# Side-chain replacements in a minibinder against a DMP19 family protein

A tryptophan, set in a helix among charged and polar neighbours, is the landmark of this site on a DMP19 family protein from Sorangiineae bacterium MSr11367. Every structure and effect described here is a prediction, and none rests on a binding measurement.

Target sequence, possibly one domain of the protein: MAKRSPYLVKRPTKPLNDEHLIRAVLETMWQSVEIHGDYDDLRAGLILATPGQVAVFAVRWCDHEVCNGGFHQLFYNSTGILFPEAVQGLQQIGATDYASFFSQAASLLPSADVPRDRDERIRLLERVPYELWKKQIKPVEDAYYALRRTGTTVERHAARYVEEHSEDFFDVEVLN

Starting minibinder, 64 residues: SRERDIRALKYFVKDFAKNVKKLTDLYEKFPDPDEGALEKMFYKDQIEYNAREIKKIIKRLKAS

Folding the sequences together gives this model.
Amino acid sequence: MAKRSPYLVKRPTKPLNDEHLIRAVLETMWQSVEIHGDYDDLRAGLILATPGQVAVFAVRWCDHEVCNGGFHQLFYNSTGILFPEAVQGLQQIGATDYASFFSQAASLLPSADVPRDRDERIRLLERVPYELWKKQIKPVEDAYYALRRTGTTVERHAARYVEEHSEDFFDVEVLN
Amino acid sequence: SRERDIRALKYFVKDFAKNVKKLTDLYEKFPDPDEGALEKMFYKDQIEYNAREIKKIIKRLKAS
Repeated sequence: MAKRSPYLVKRPTKPLNDEHLIRAVLETMWQSVEIHGDYDDLRAGLILATPGQVAVFAVRWCDHEVCNGGFHQLFYNSTGILFPEAVQGLQQIGATDYASFFSQAASLLPSADVPRDRDERIRLLERVPYELWKKQIKPVEDAYYALRRTGTTVERHAARYVEEHSEDFFDVEVLN
Repeated sequence: SRERDIRALKYFVKDFAKNVKKLTDLYEKFPDPDEGALEKMFYKDQIEYNAREIKKIIKRLKAS
């Protein structure tokens, strides 16, 4: 029996633009889900969420990291703990080109998997000389940013997904 | 180790300064509290995380 998510929010009474819609649906999770601890802390928060909530939460955090500091920043920062959920979430929301860019970035690490543990991710990054990393990641990041400039953004995909799967994000109205 | 702690400290101080600049730029570009609110919240959270890590590293270096 699936439990009702504690992160469901009240449906907005007015249409919202993409940023405002995503902010509204993530407000409770952002306050309650810990990404700066270990995986047990993260898992405890994520297990309570709907599949849609997990997807949108993970892709928004990780997309923000890539937009602000590229994939090196994503892997170096605590946010990298969300990498597996972000790849799955990008596919789930229909952002398959973005999922491919994430996978290509991960393939540059000397590991089969992107570790949940931040210290392990940093050790992997340290094994790649930074000038080599910059050269190898540049075509991936250029393609990522070029796709965003077309208006086909992770935010656009996420907002469309929220609209199409409202039961994952919004409380059912109760008649009084 | 001490050498790893010094490298981490350099990273977090640089990242802290970058996040502060990003946050201040966002408030200048989007002074309306509702505009860019999610990005503003992201940078506030990252700044707090950077500060906690810096404090931990300094404490370790003082104890060594």

That tryptophan is the target's W61. The binder approaches the site with two helices and the loop between them. Each mutant carries one replacement in the binder and is compared with the template, meaning the best design so far.

## Y11F

Q: What happens when Y11, in the binder's first helix, becomes phenylalanine?

A: Y11F is predicted to bind worse. The tyrosine rests against target Y76 and hydrogen-bonds to target N77. Phenylalanine keeps the ring but lacks the hydroxyl, which suggests that the polar tip matters. The mutant's placement is too uncertain to confirm this.

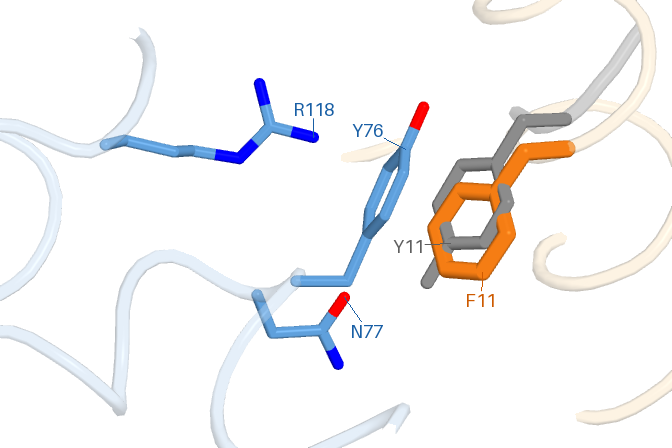
Y11F near target Y76, N77 and R118, with the old side chain in gray, the new one in orange and target residues in blue. Throughout, dashed lines are the polar contacts of just the one model drawn; a bond that most other predictions lack is treated as absent in the text.

## R7V

Q: How does valine compare with R7, one turn earlier in that helix?

A: R7V scores about level with the template, which stays. The arginine forms a salt bridge with target E126, whereas valine finds no lasting partner. A backbone hydrogen bond from binder G36 to target E19 also disappears. Neither interaction seems essential, and the salt bridge may be dispensable because binder R4 also pairs with E126.

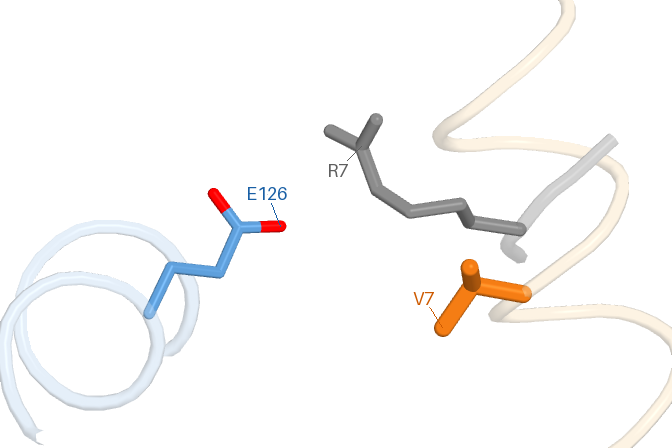
R7V beside target E126.

## Y11V

Q: What does valine do in place of Y11?

A: Y11V comes out behind in the prediction. Valine has neither a ring to lay against target Y76 nor a group that can hydrogen-bond to target N77. No reliable binding geometry emerges, but both replacements at this position remove the hydroxyl, a plausible shared cause.

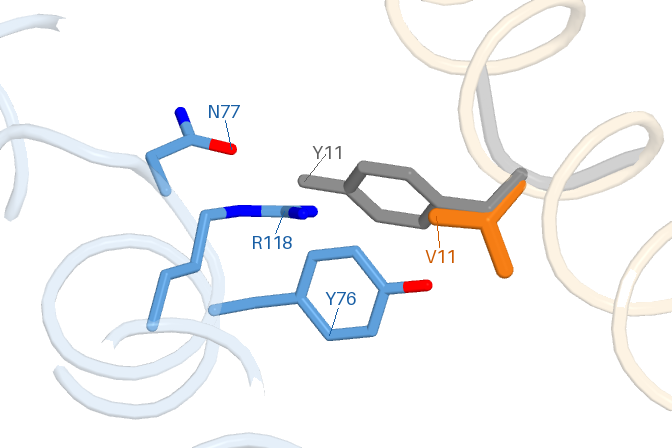
Y11V laid onto the earlier design's pose, with target Y76, N77 and R118.

## K18L

Q: What follows from putting leucine at K18, in the first helix?

A: K18L is predicted to destabilize the complex. The lysine hydrogen-bonds to the backbone of target N68 and to target Q73. Leucine cannot donate such bonds, so this polar spot probably calls for a donor, although the mutant cannot be positioned with confidence.

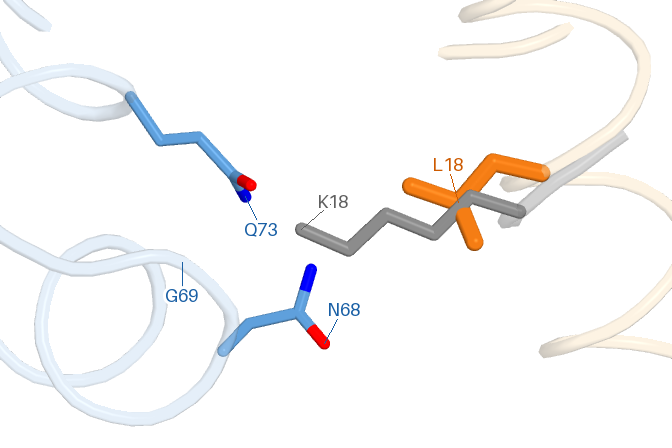
K18L with target N68, G69 and Q73.

## G36N

Q: How does the binder's loop respond when G36 becomes asparagine?

A: G36N makes no clear difference in the prediction and is not kept. The glycine backbone hydrogen-bonds to target E19, which asparagine only grazes. Elsewhere, binder F42 loses contact with target E65, and binder Y43 loses its hydrogen bond to target N68. Binder R4 also moves away from the like-charged target R123, which may offset those losses.

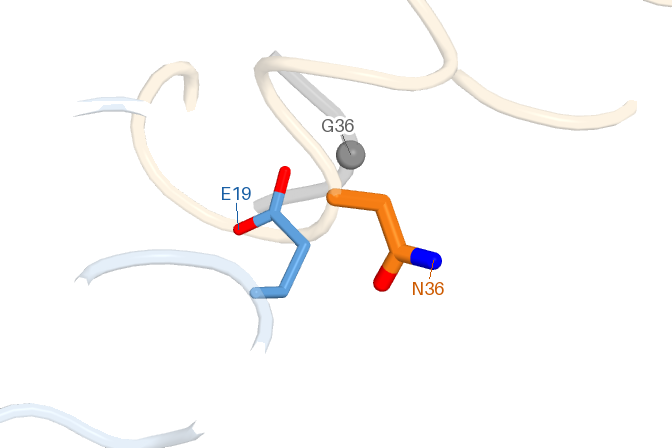
G36N beside target E19.

## Y43L

Q: What is the effect of leucine at Y43, in the second helix?

A: Y43L scores far above the template and becomes the new one. The tyrosine lies against target H64 and N68 and hydrogen-bonds to N68, while leucine merely brushes H64.

The gains appear elsewhere. Binder K22 hydrogen-bonds to the backbone of target N68, binder E39 hydrogen-bonds to target H64, and binder L38 settles against target E19, though the bond from binder G36 to E19 is lost. The bulky ring may have been keeping its neighbours from a better fit.

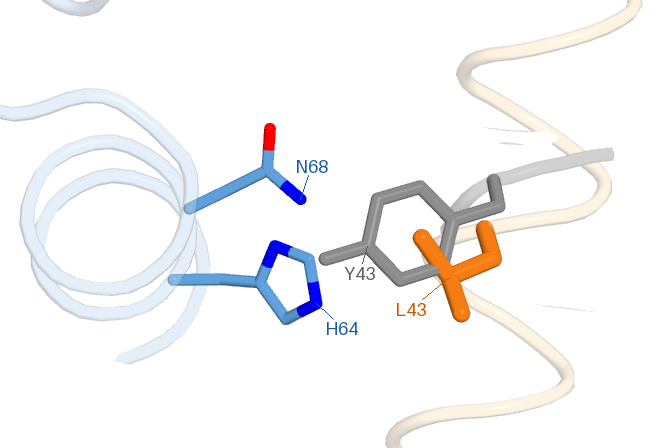
Y43L with target H64 and N68.

## Q46Y

Q: What does tyrosine do at Q46, a turn further along the second helix?

A: Q46Y is predicted to stabilize the complex and joins Y43L in the template. The glutamine offers just a hydrogen bond to target E65. Tyrosine spreads across target W61, H64, E65 and N68, and hydrogen-bonds to H64 and the backbone of E65. A broad ring with a polar tip appears to suit this partly aromatic, partly polar surface.

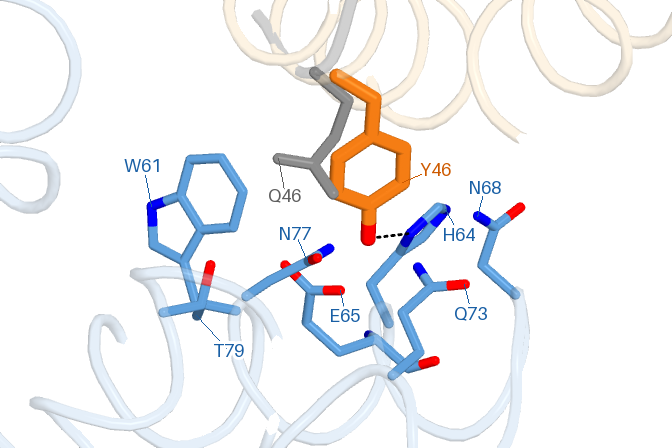
Q46Y among target W61, H64, E65, N68, Q73, N77 and T79.

## D15Q

Q: How does glutamine fare at D15, in the first helix?

A: D15Q comes out ahead in the prediction and is carried forward with Y43L+Q46Y. The aspartate hardly reaches target Q73, whereas glutamine hydrogen-bonds to it. The likely advantage is a longer, neutral side chain whose amide can both donate and accept hydrogen bonds.

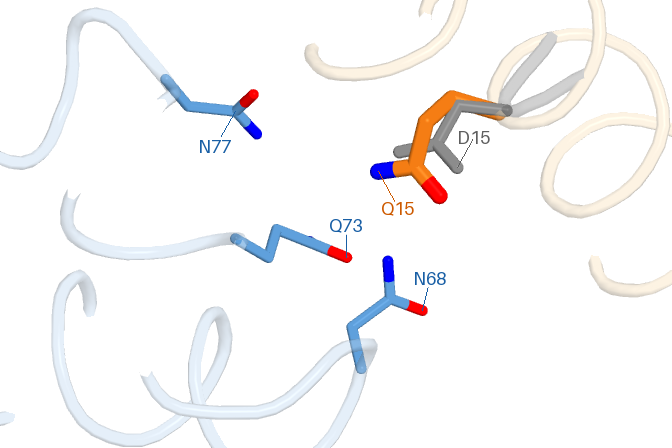
D15Q with target N68, Q73 and N77.

## Y46V

Q: What happens when the template's Y46 becomes valine?

A: Y46V scores below the template in the prediction. Valine only skims target W61 and H64, giving up the tyrosine's broad contact and hydrogen bonds. Binder L38 gains contact with target R60, but binder E39 no longer rests on target H64, nor binder D45 on target H36. Like the original glutamine, valine probably covers too little of this surface.

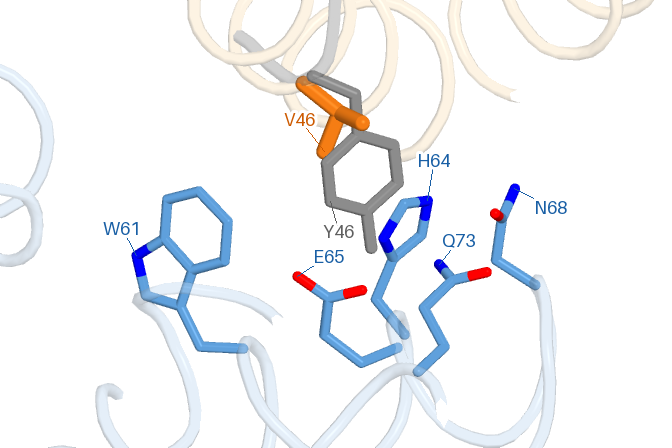
Y46V with target W61, H64, E65, N68 and Q73.

## F42W

Q: How does tryptophan compare with F42, in the second helix?

A: The F42W mutant is predicted to bind worse. Both rings sit against target W30, R60, W61 and H64, so the extra size reaches no new partner. Binder K22 gains a hydrogen bond to the backbone of target N68, but binder Y46 slips off target W61, and binder D45 no longer leans on target H36. The larger ring may crowd its neighbours.

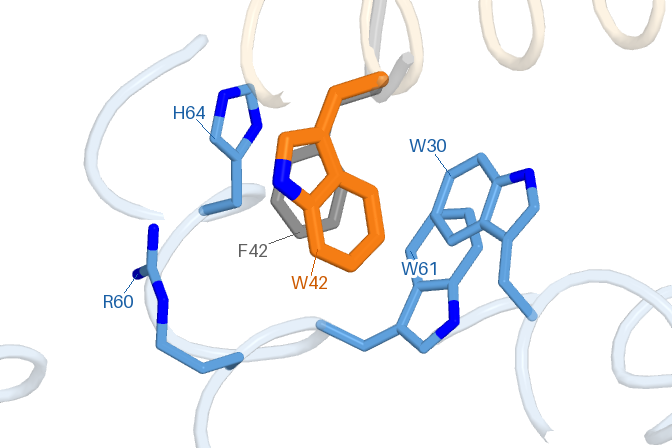
F42W among target W30, R60, W61 and H64.

## Q15P

Q: What does proline do in place of the template's Q15?

A: Q15P falls far behind in the prediction. Proline cannot reproduce the glutamine's hydrogen bond to target Q73, and it lacks the backbone NH that helps hold a helix together. Aspartate also lacks the bond to Q73, so a distorted helix may explain the size of the drop, though the modelled arrangement is too doubtful to tell.

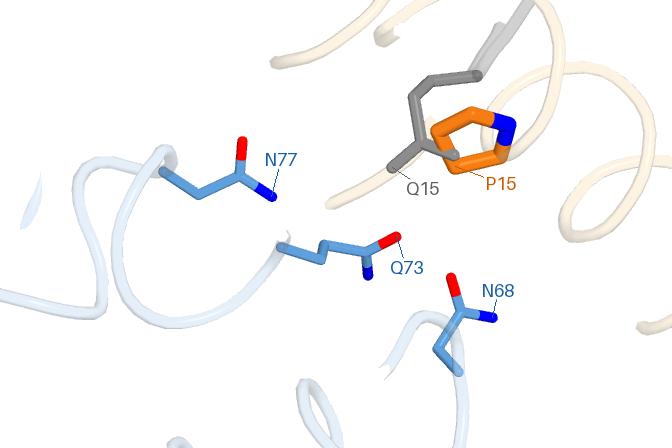
Q15P with target N68, Q73 and N77.

## F42E

Q: What is the effect of glutamate at F42?

A: F42E is predicted to destabilize the complex greatly. Glutamate still meets target W30 and H64, hydrogen-bonds to H64 and forms a salt bridge with target R60, but it loses the phenylalanine's contact with target W61. Binder E39 lets go of H64, and binder D45 stops resting on target H36.

New contacts from binder F12, L38 and Y46 do not compensate. Placing a charge among aromatic side chains probably costs more in lost hydration and packing than the salt bridge returns.

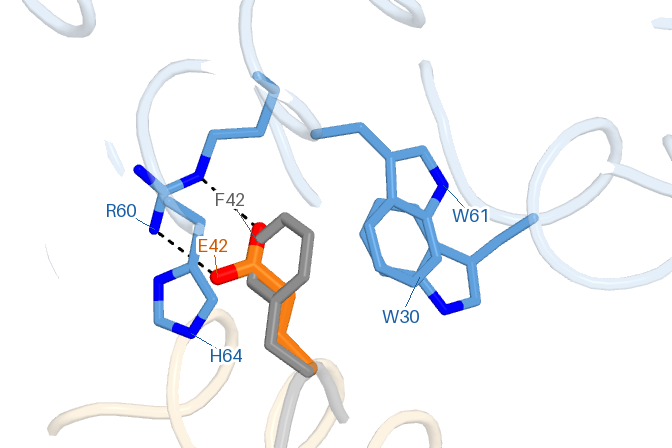
F42E among target W30, R60, W61 and H64.

## Y49W

Q: How does tryptophan fare at Y49, further along the second helix?

A: Y49W scores about the same as the template, so tyrosine stays. The tyrosine lies against target H36, N77 and S78, and hydrogen-bonds to the S78 backbone and to target R118. Tryptophan loses those bonds but covers the same residues and R118 as well. Binder D45 gains contact with target W30, while binder Q15 loses its bond to target Q73. Wider ring contact seems to balance the missing hydrogen bonds.

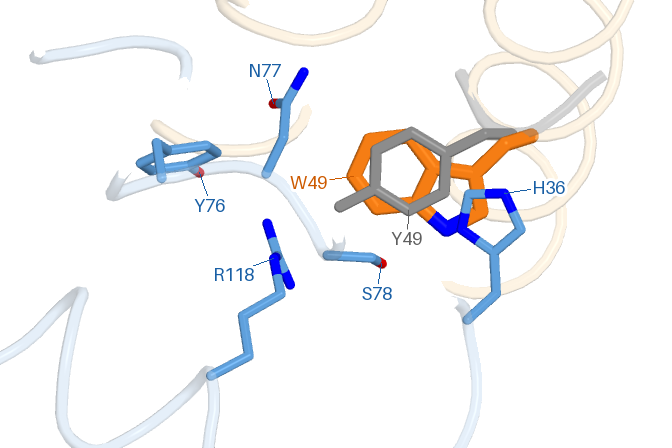
Y49W with target H36, Y76, N77, S78 and R118.

## N19D

Q: What follows when N19, in the binder's first helix, becomes aspartate?

A: N19D is predicted to bind worse. Either side chain hydrogen-bonds to target N68, so the contacts do not explain the result. One possibility is that a negative charge is harder to accommodate here than a neutral amide.

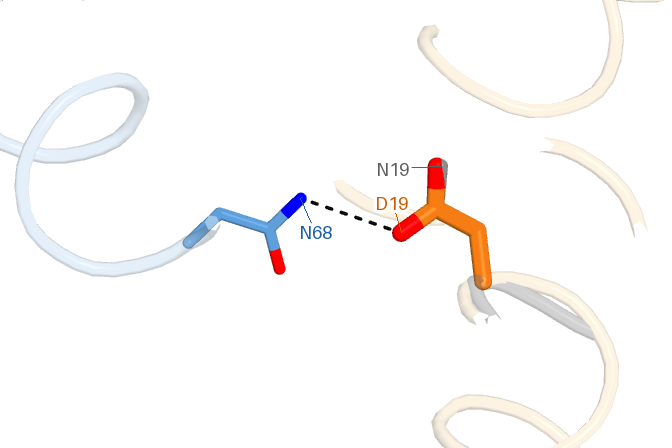
N19D beside target N68.

## K22I

Q: What does isoleucine do at K22, also in the first helix?

A: K22I leaves the predicted stability of the complex about unchanged and is not adopted. The lysine hydrogen-bonds to target N68, with which isoleucine makes only a glancing contact. That bond appears to add little, perhaps because binder K18, N19 and Y46 already engage N68 in the template.

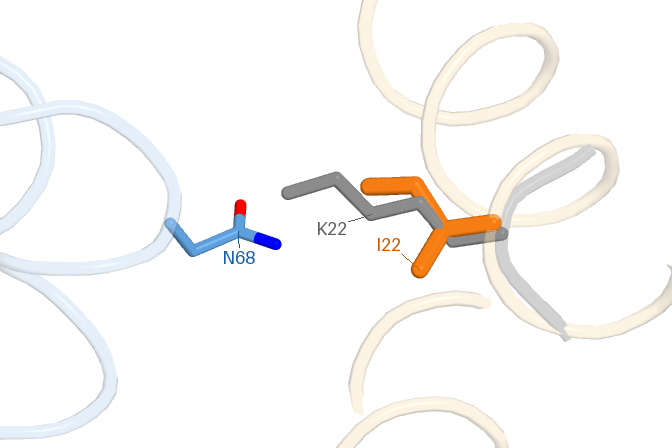
K22I beside target N68.

## Y49R

Q: How does arginine compare with Y49?

A: Y49R scores far below the template in the prediction. Arginine keeps contact with target H36 but leaves target N77, S78 and R118, instead forming a salt bridge with target E65 and a hydrogen bond with target T79. Binder E53 pairs with R118.

Meanwhile, the hydrogen bonds from binder Y11 to N77 and from binder Q15 to target Q73 vanish, and binder D45 no longer rests on H36. Since tyrosine and tryptophan perform alike, an aromatic ring here seems to support the surrounding interface in a way that the new salt bridges cannot.

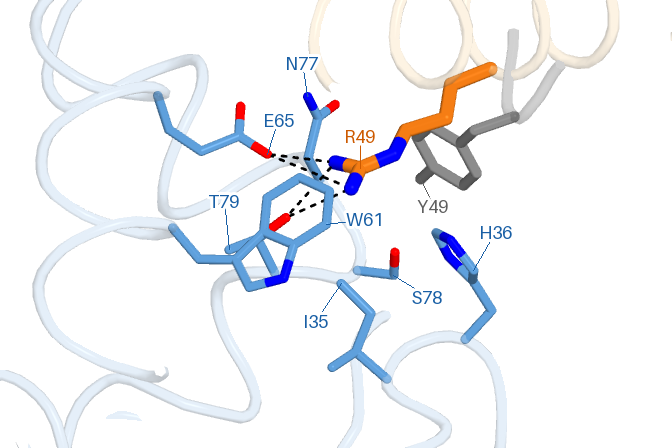
Y49R among target I35, H36, W61, E65, N77, S78 and T79.

## L38Y

Q: What happens with tyrosine at L38, near the start of the second helix?

A: L38Y comes out behind in the prediction. Leucine nestles against target E19 and R23, and tyrosine extends that contact to target I22 and R60. The added contacts do not account for the decline; the ring may simply fit less comfortably than leucine.

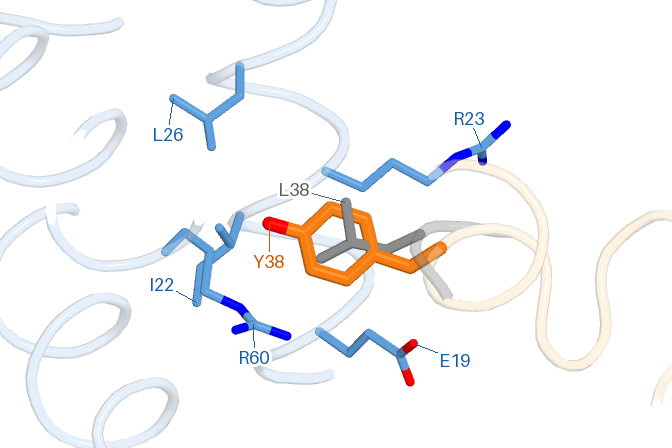
L38Y with target E19, I22, R23, L26 and R60.

## The resulting design: D15Q+Y43L+Q46Y

The best design carries D15Q+Y43L+Q46Y. It is predicted to bind far better than the starting design, and its interface is modelled with confidence.

Final sequence: SRERDIRALKYFVKQFAKNVKKLTDLYEKFPDPDEGALEKMFLKDYIEYNAREIKKIIKRLKAS

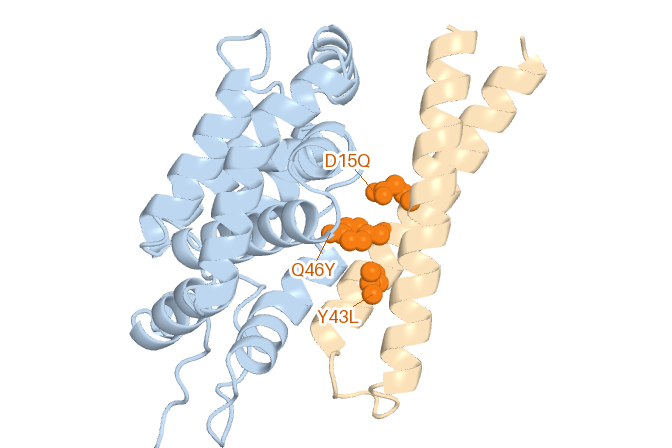
The whole final complex, with the target in pale blue, the binder in pale orange and the side chains that differ from the start as orange spheres.

## What this target wants from a binder

The predictions favor aromatic side chains along the binder's second helix: phenylalanine at 42 against target W30, R60, W61 and H64, tyrosine at 46 across target W61, H64, E65 and N68, and tyrosine or tryptophan at 49 by target H36, N77 and S78. At 38 and 43, they prefer leucine to tyrosine.

On the first helix, they favor hydrogen-bonding side chains: Y11 for target N77, Q15 for target Q73, K18 for Q73 and the target N68 backbone, and neutral N19 for N68. Binder positions 7, 22 and 36 tolerate the replacements tried.

The predictions argue most strongly against glutamate at 42, arginine at 49 and proline at 15. They also disfavor removing the polar groups at 11 or 18, adding a negative charge at 19, enlarging the ring at 42 and shrinking the side chain at 46. On this surface, a new salt bridge or a wider contact does not by itself mean better predicted binding.